Target, a YCII-related domain-containing protein from leotiomyceta: MANKVQNEWLIIVPDAEGKLEERMRVRAAHIDNVKKHVDSGFFQMGGAMLRAQPQEQELDISGSIVVARAATAEEVLAVLKEDIYAHTGVWDLKNVQIYPVRALVLSFRIYKHTADESVHM

Starting design, a 75-residue minibinder: SREKQIIRAITNMLLSRLKKVLKKSQYKEARRRLLKFVDKMQEEDEEGGGNFADRLNKIFSTAERIYREVVSDSN

Modelled complex:
Amino acid sequence: MANKVQNEWLIIVPDAEGKLEERMRVRAAHIDNVKKHVDSGFFQMGGAMLRAQPQEQELDISGSIVVARAATAEEVLAVLKEDIYAHTGVWDLKNVQIYPVRALVLSFRIYKHTADESVHM
Amino acid sequence: SREKQIIRAITNMLLSRLKKVLKKSQYKEARRRLLKFVDKMQEEDEEGGGNFADRLNKIFSTAERIYREVVSDSN
């Protein structure tokens, strides 16, 4: 008998090369979609992934990081494919990395507001 | 390295959430402790071959512990 067990996934979505400008152009629409999934509890946490270190390049975004609740990673990928970042080719969905995680231990994980620049996906 | 980028991204994600739920002084202390832990973890035997997923989950559990401690300490 299969219970509806909700697993937790860390998903790393790399940006396609040369897509930073396009990412910024459509970011508002992306954030609106993220808010819907945060409100439903599907996305638990997320943000932008930066290229390796030099601090003067702190906003040199290399992709998105997402923690999601879903029975399978495929369910999360399906949601990502509907995002404007997928449609515009900002995300390189062929090179997604997926890790099982236990984010439920994080009592502070729930988003309340995503207008903060520190919360980028 | 790719793993270092992912660890940095997760740490920043956690700090962003902590900043939203902690008082300013609590956040400063939590940030200090979490960054110190991550730095130490990255300096330890990286060739130790620990499962990367286990290291990710250790960061999550450590962040929760730090959160609880800074909230409790401020009483």

The site is largely a set of target strands carrying L10, I12, M45, M49, I65, V67 and Y99, bordered by the stretch from V101 to F108. Binder helix 1 runs from target Q97 and I12 across I65 and M45 to D116, while helix 3 lies along Y99 to F108. All structures and binding effects here are computed, and none is an experimental finding. Each variant is built on the reference, the best design so far, which at first is the starting design.

Following L18F/F60I/Y67L, the binder is predicted to bind more weakly. Binder F60 spans target V67, V101 and L106, whereas the smaller I60 reaches only V101. Binder position 18 loses target F108, although L67 keeps it and adds Y111. Thinner nonpolar coverage is a likely cause, but no single mutation can be blamed.

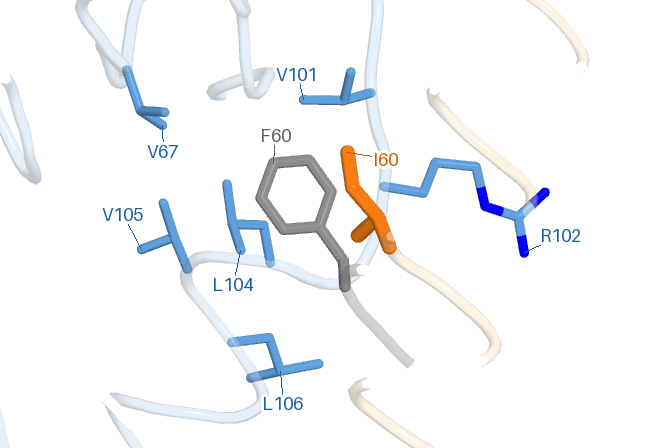
F60I near target V67, V101 and L106, with the old side chain gray, the new one orange and target residues blue. Dashes in these pictures mark polar contacts in a single prediction; the text follows the consensus of the predictions, so the two can differ.

Here L14R is examined. Predicted binding is greatly diminished. Binder L14 lies against target M45 and F108, and with arginine there the complex cannot be modelled reliably. A long, charged side chain probably suits these nonpolar neighbours poorly.

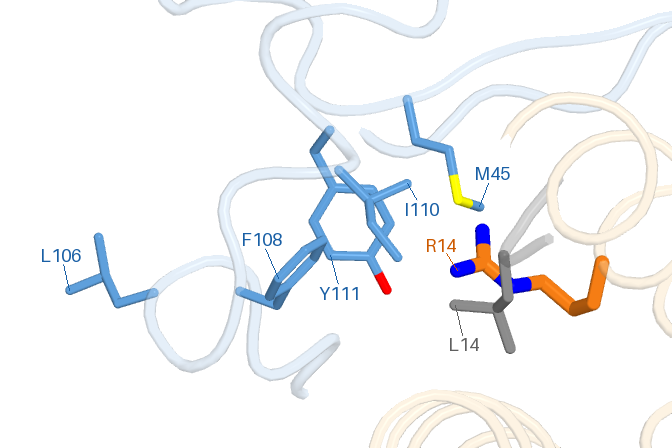
L14R with target M45, L106 and F108.

Predicted binding by the I10L/L34F variant surpasses that of the reference. Binder position 10 stays against target L10 but lets go of I65, which binder M13 picks up in exchange for V67. Binder K20 adds a salt bridge to target E117. Position 34, in helix 2, has no lasting contact with the target as either residue. Leucine favors a helix more than isoleucine does, which may help, but the two mutations are not separated. Both enter the reference.

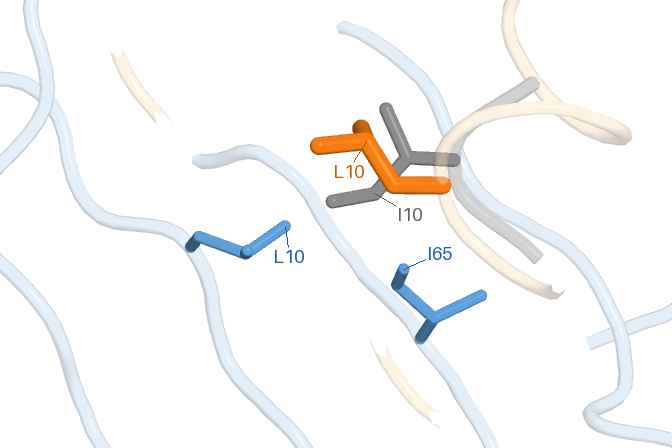
I10L beside target L10 and I65.

Following M13N/L14A/Y67V, the binder is expected to bind far more weakly. In the reference, binder M13 covers target M45, G46 and I65, L14 meets M45 and F108, and Y67 meets F108. The variant has no dependable modelled placement. Shrinking all three side chains and making one polar plausibly removes too much hydrophobic surface.

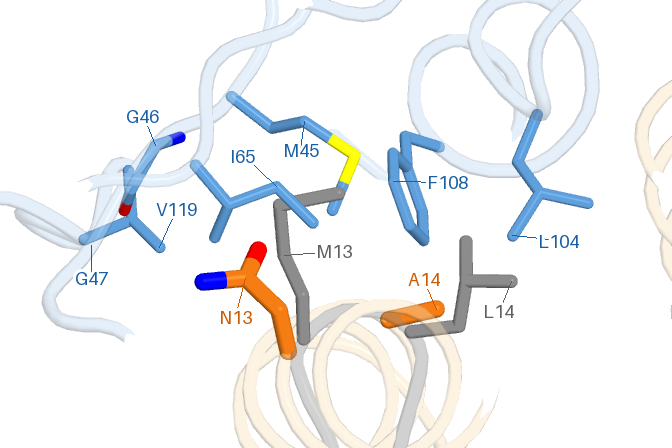
M13N and L14A with target M45, G46, I65 and F108.

Here L14G is examined, and it reduces predicted binding. Glycine gives up target M45 and F108 and only grazes L106. Binder L18 and V21 also lose F108, and new contacts from binder Q5 and R8 around target L50 to Q53 do not compensate. The missing side chain and the flexibility glycine brings to a helix may both contribute.

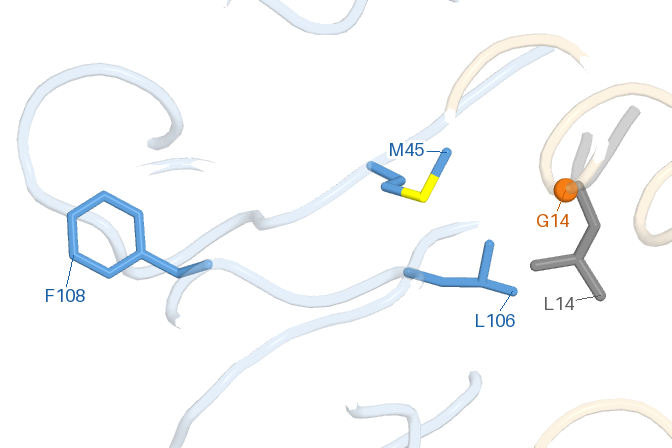
L14G near target M45, L106 and F108.

Computed binding by the L35K variant resembles that of the reference. Neither residue at this helix 2 position engages the target consistently, which may be why a charge is tolerated. The mutation is not kept.

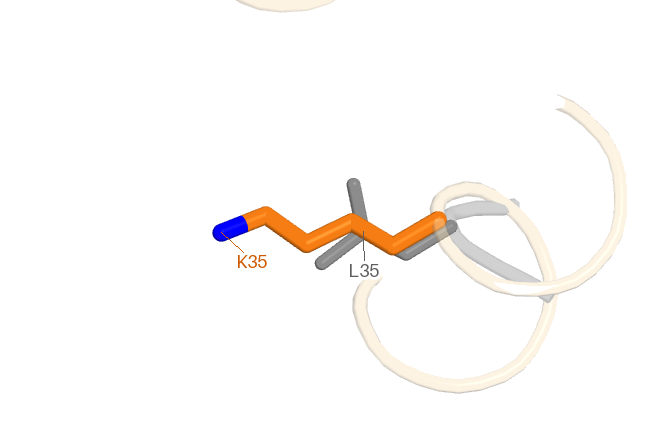
L35K, with no target residue close enough to be drawn.

Following L14I/R17K, the binder is predicted to bind about as strongly as before, though it sits differently. Binder position 14 moves from target M45 and F108 to L106. Binder R17 has hydrogen bonds to the backbone of target F108 and R109, while K17 makes them to Q44 and L106 and keeps touching M45. The pair preserves a branched hydrophobe and a long cation, apparently trading one set of contacts for a comparable one. The reference stands.

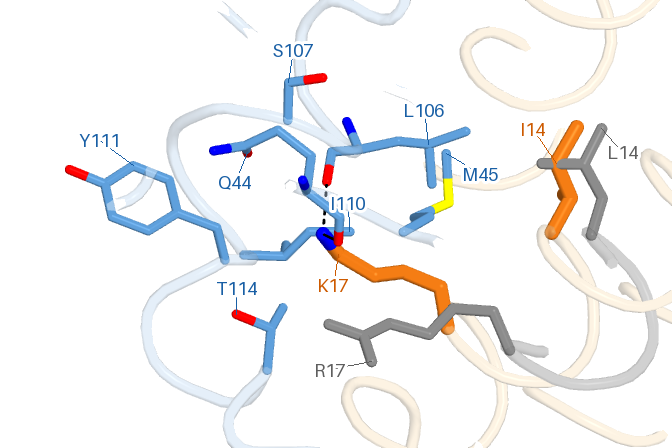
L14I and R17K among target Q44, M45, L106 and I110.

Here F60Y/E64K/R68L is examined. Binding is diminished in the model, and the binder settles in a different position. Binder Y60 retains target V101 and A103 but loses V67 and L106. Binder E64 lies along target V105 to S107 and hydrogen-bonds to S107, whereas K64 merely brushes L104. Position 68 stays clear of the target. The added hydroxyl, the charge reversal or both could be responsible.

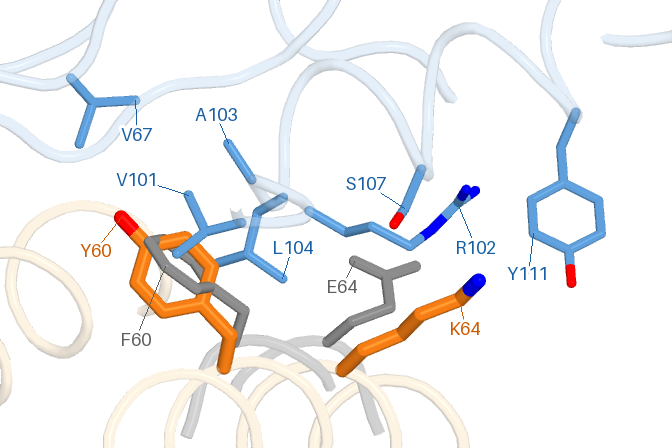
F60Y and E64K with target V67, V101, A103, L104 and S107.

Predicted binding by the F52A/F60N variant trails far behind that of the reference. Binder A52 hardly reaches target Y99, where the phenylalanine rests. N60 exchanges the nonpolar cluster of target V67, V101, A103 and L106 for glancing contact with R102 and A103. The binder moves, and helix 1 loses contacts with F108. Removing both rings probably leaves helix 3 poorly anchored.

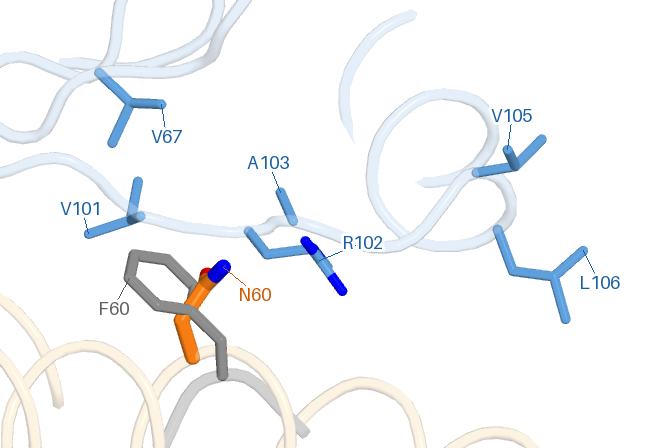
F60N near target V67, V101, R102, A103 and L106.

Following L56I, the binder is predicted to bind more strongly. Isoleucine touches the same target residues as leucine, L10 and Y99, so the differences lie elsewhere. Binder A53 now meets Y99 and Q5 meets target L50 and R51, while binder L18 and V21 leave F108 and N57 leaves V101. Branching closer to the backbone may seat the helices more favorably. L56I joins the reference.

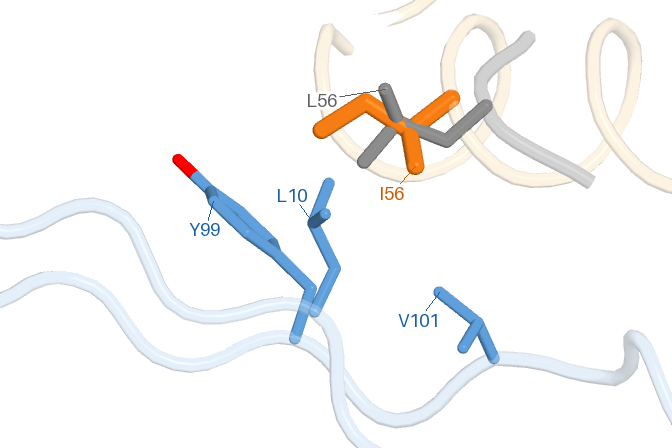
L56I with target L10, Y99 and V101.

Here L10G/Y67W is examined, and it lowers predicted binding. Binder G10 loses target L10 and only skims I65. Binder W67 gives up the tyrosine's contact with target V105 and scarcely reaches I110. Binder I56 also loses Y99, and R17 loses M45. A gap at position 10 is a plausible cause, though the tryptophan may share the blame.

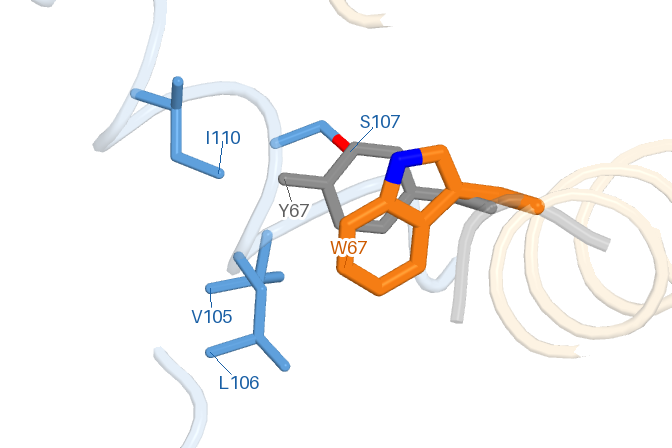
Y67W near target V105, L106 and I110.

Modelled binding by the V21K variant is similar to that of the reference. Binder V21 touches target I110, while lysine lies against L106 and hydrogen-bonds to the backbone of V105. Its long hydrocarbon stem and terminal amine seem to make an even trade for valine, and the reference is unchanged.

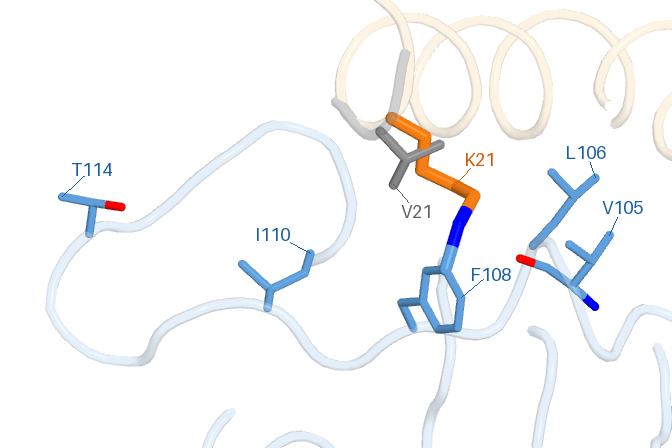
V21K with target V105, L106 and I110.

Following A9S/L10G, the binder is expected to bind much more weakly. Binder S9 keeps alanine's contacts with target M49 and I65. G10 again loses target L10, and binder I56 again loses Y99. The recurrence suggests that the binder's leucine supports the interface beyond its own contact. Serine may add to the cost by placing a hydroxyl against nonpolar residues and further weakening the helix.

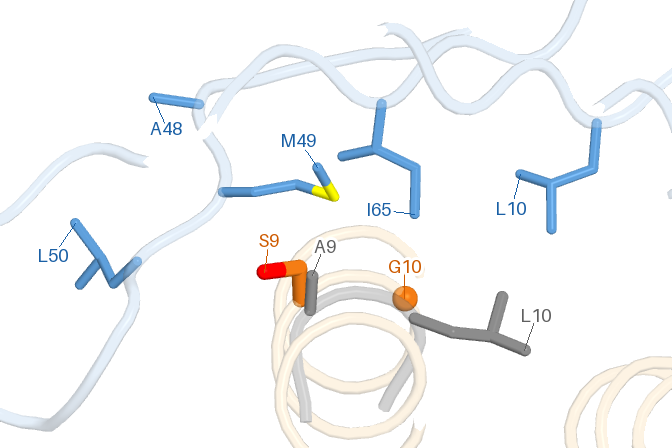
A9S and L10G beside target L10, M49 and I65.

Here N57D is examined. Predicted binding is essentially unaffected. Binder N57 hydrogen-bonds to the backbone of target P100, and aspartate, which lacks the amide donor, keeps only a faint contact there. That bond appears to contribute little. The reference retains N57.

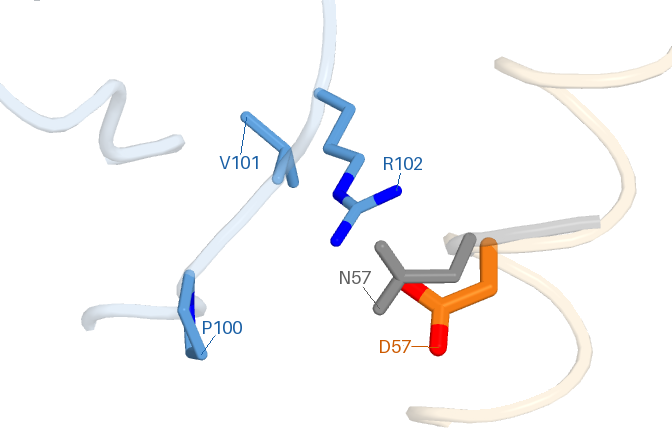
N57D next to target P100, V101 and R102.

Predicted binding by the R2N variant is close to that of the reference. Binder R2 touches target P14 and hydrogen-bonds to Q97 and the N95 backbone, whereas the shorter asparagine only just reaches Q97. Binder R8 gains a hydrogen bond to the backbone of target R51. The contacts at the helix tip seem dispensable or easily replaced, and R2 stays.

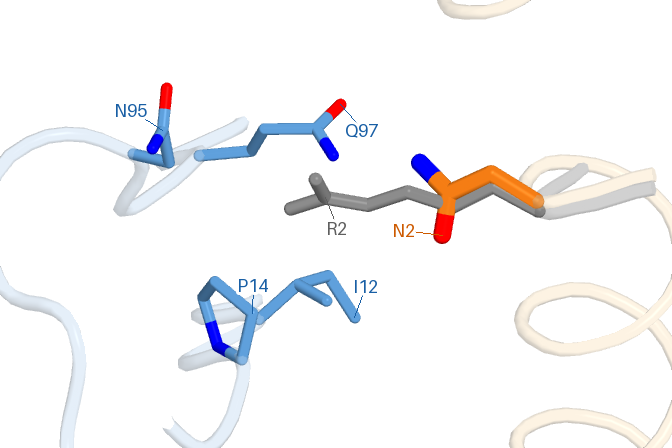
R2N with target P14, N95 and Q97.

Following L14M, the binder is predicted to bind more weakly. Methionine keeps target M45 and adds L106, and binder L18 and V21 regain F108. However, binder F60 loses target L10 and V67, and N57 loses its bond to P100. The longer, more flexible side chain may improve local contact at the expense of how helix 3 sits.

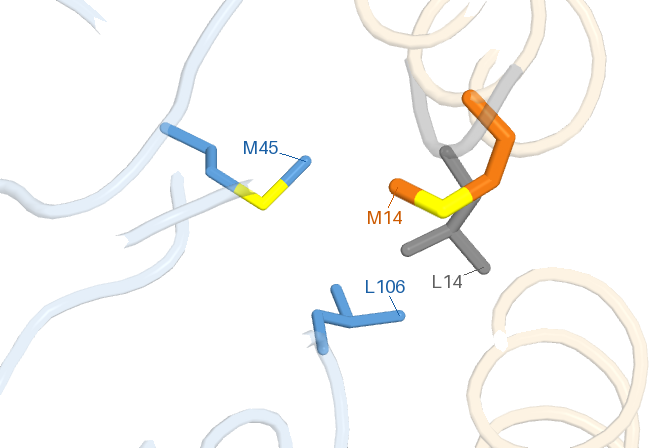
L14M beside target M45 and L106.

Here Q5Y/M13F is examined. It sharply diminishes computed binding. Binder Q5 touches target L50 and R51 and hydrogen-bonds to S62, and tyrosine keeps none of this. Binder F13 holds target M45 and G46 but loses I65 and V67, while L14 loses M45 and F60 loses V67. A rigid ring at 13 may hold the binder off the strands, although its effect is not isolated from that of Q5Y.

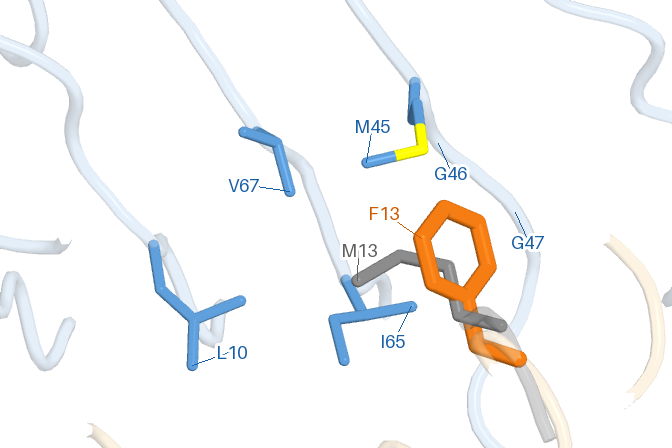
M13F with target M45, G46, I65 and V67.

Predicted binding by the M13L/V21K/F52M variant exceeds that of the reference. Binder L13 keeps target M45, G46 and I65 and releases V67. K21 moves from target I110 to L106, and M52 takes over the contact with Y99. Since V21K alone is about neutral, the gain probably involves M13L, F52M or the combination. A better nonpolar fit is possible, but the contacts do not show why. All three mutations enter the reference.

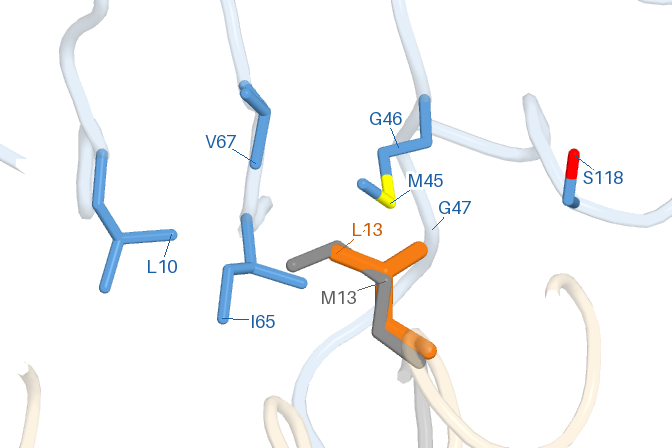
M13L near target M45, G46, I65 and V67.

Following F60E, the binder is predicted to bind far more weakly. Binder F60 rests on target L10, V67, V101 and A103. Glutamate loses the first two and brings its negative charge close to target E8. It gains hydrogen bonds to the backbone of R102 and A103, but binder L14 loses M45 and N57 loses its bond to P100. Lost hydrophobic contact and charge repulsion likely outweigh the new bonds.

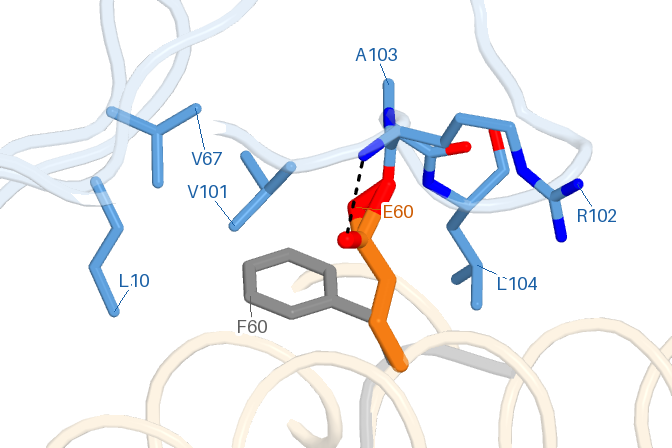
F60E among target L10, V67, V101, R102 and A103.

The best design carries I10L/M13L/V21K/L34F/F52M/L56I. It is predicted to bind far better than the starting design, and its interface is modelled with confidence.

Final design: SREKQIIRALTNLLLSRLKKKLKKSQYKEARRRFLKFVDKMQEEDEEGGGNMADRINKIFSTAERIYREVVSDSN

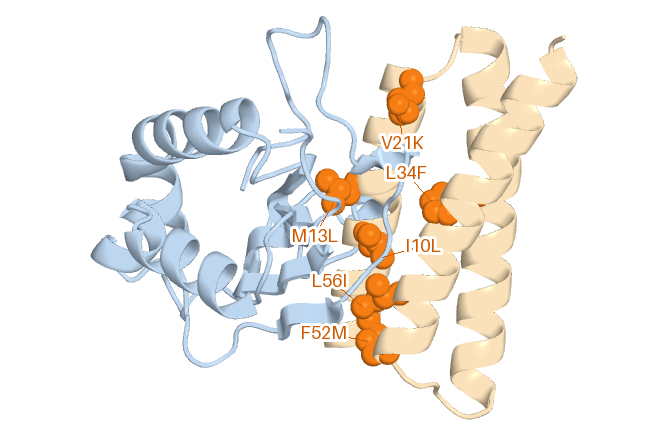
The final complex, with the target pale blue, the binder pale orange and side chains that differ from the start as orange spheres.

For this target, the predictions favor a closely fitted nonpolar core. On binder helix 1, that means alanine at 9 against target M49 and I65, and leucines at 10, 13 and 14 over target L10, I65, G46 and M45. On helix 3, they favor phenylalanine at 60 against target L10, V67, V101 and A103, with isoleucine at 56 and a sizeable hydrophobe such as methionine at 52 against Y99. The preferences at 9, 10, 13 and 52 rest on combined mutations and are less certain.

Polar side chains fit around the rim, where binder Q5 bonds to target S62, R8 to Q53, R17 to the backbone of Q44 and L106, and K20 to D116. Binder positions 2, 21, 35 and 57 tolerate the changes tried. The predictions argue against glycine at 10 or 14, arginine or methionine at 14, and smaller or more polar residues at 60, glutamate in particular. Variants with asparagine or phenylalanine at 13 also fare poorly. Contact with target F108 is not a dependable guide, since predicted binding can improve as it is lost and decline as it returns.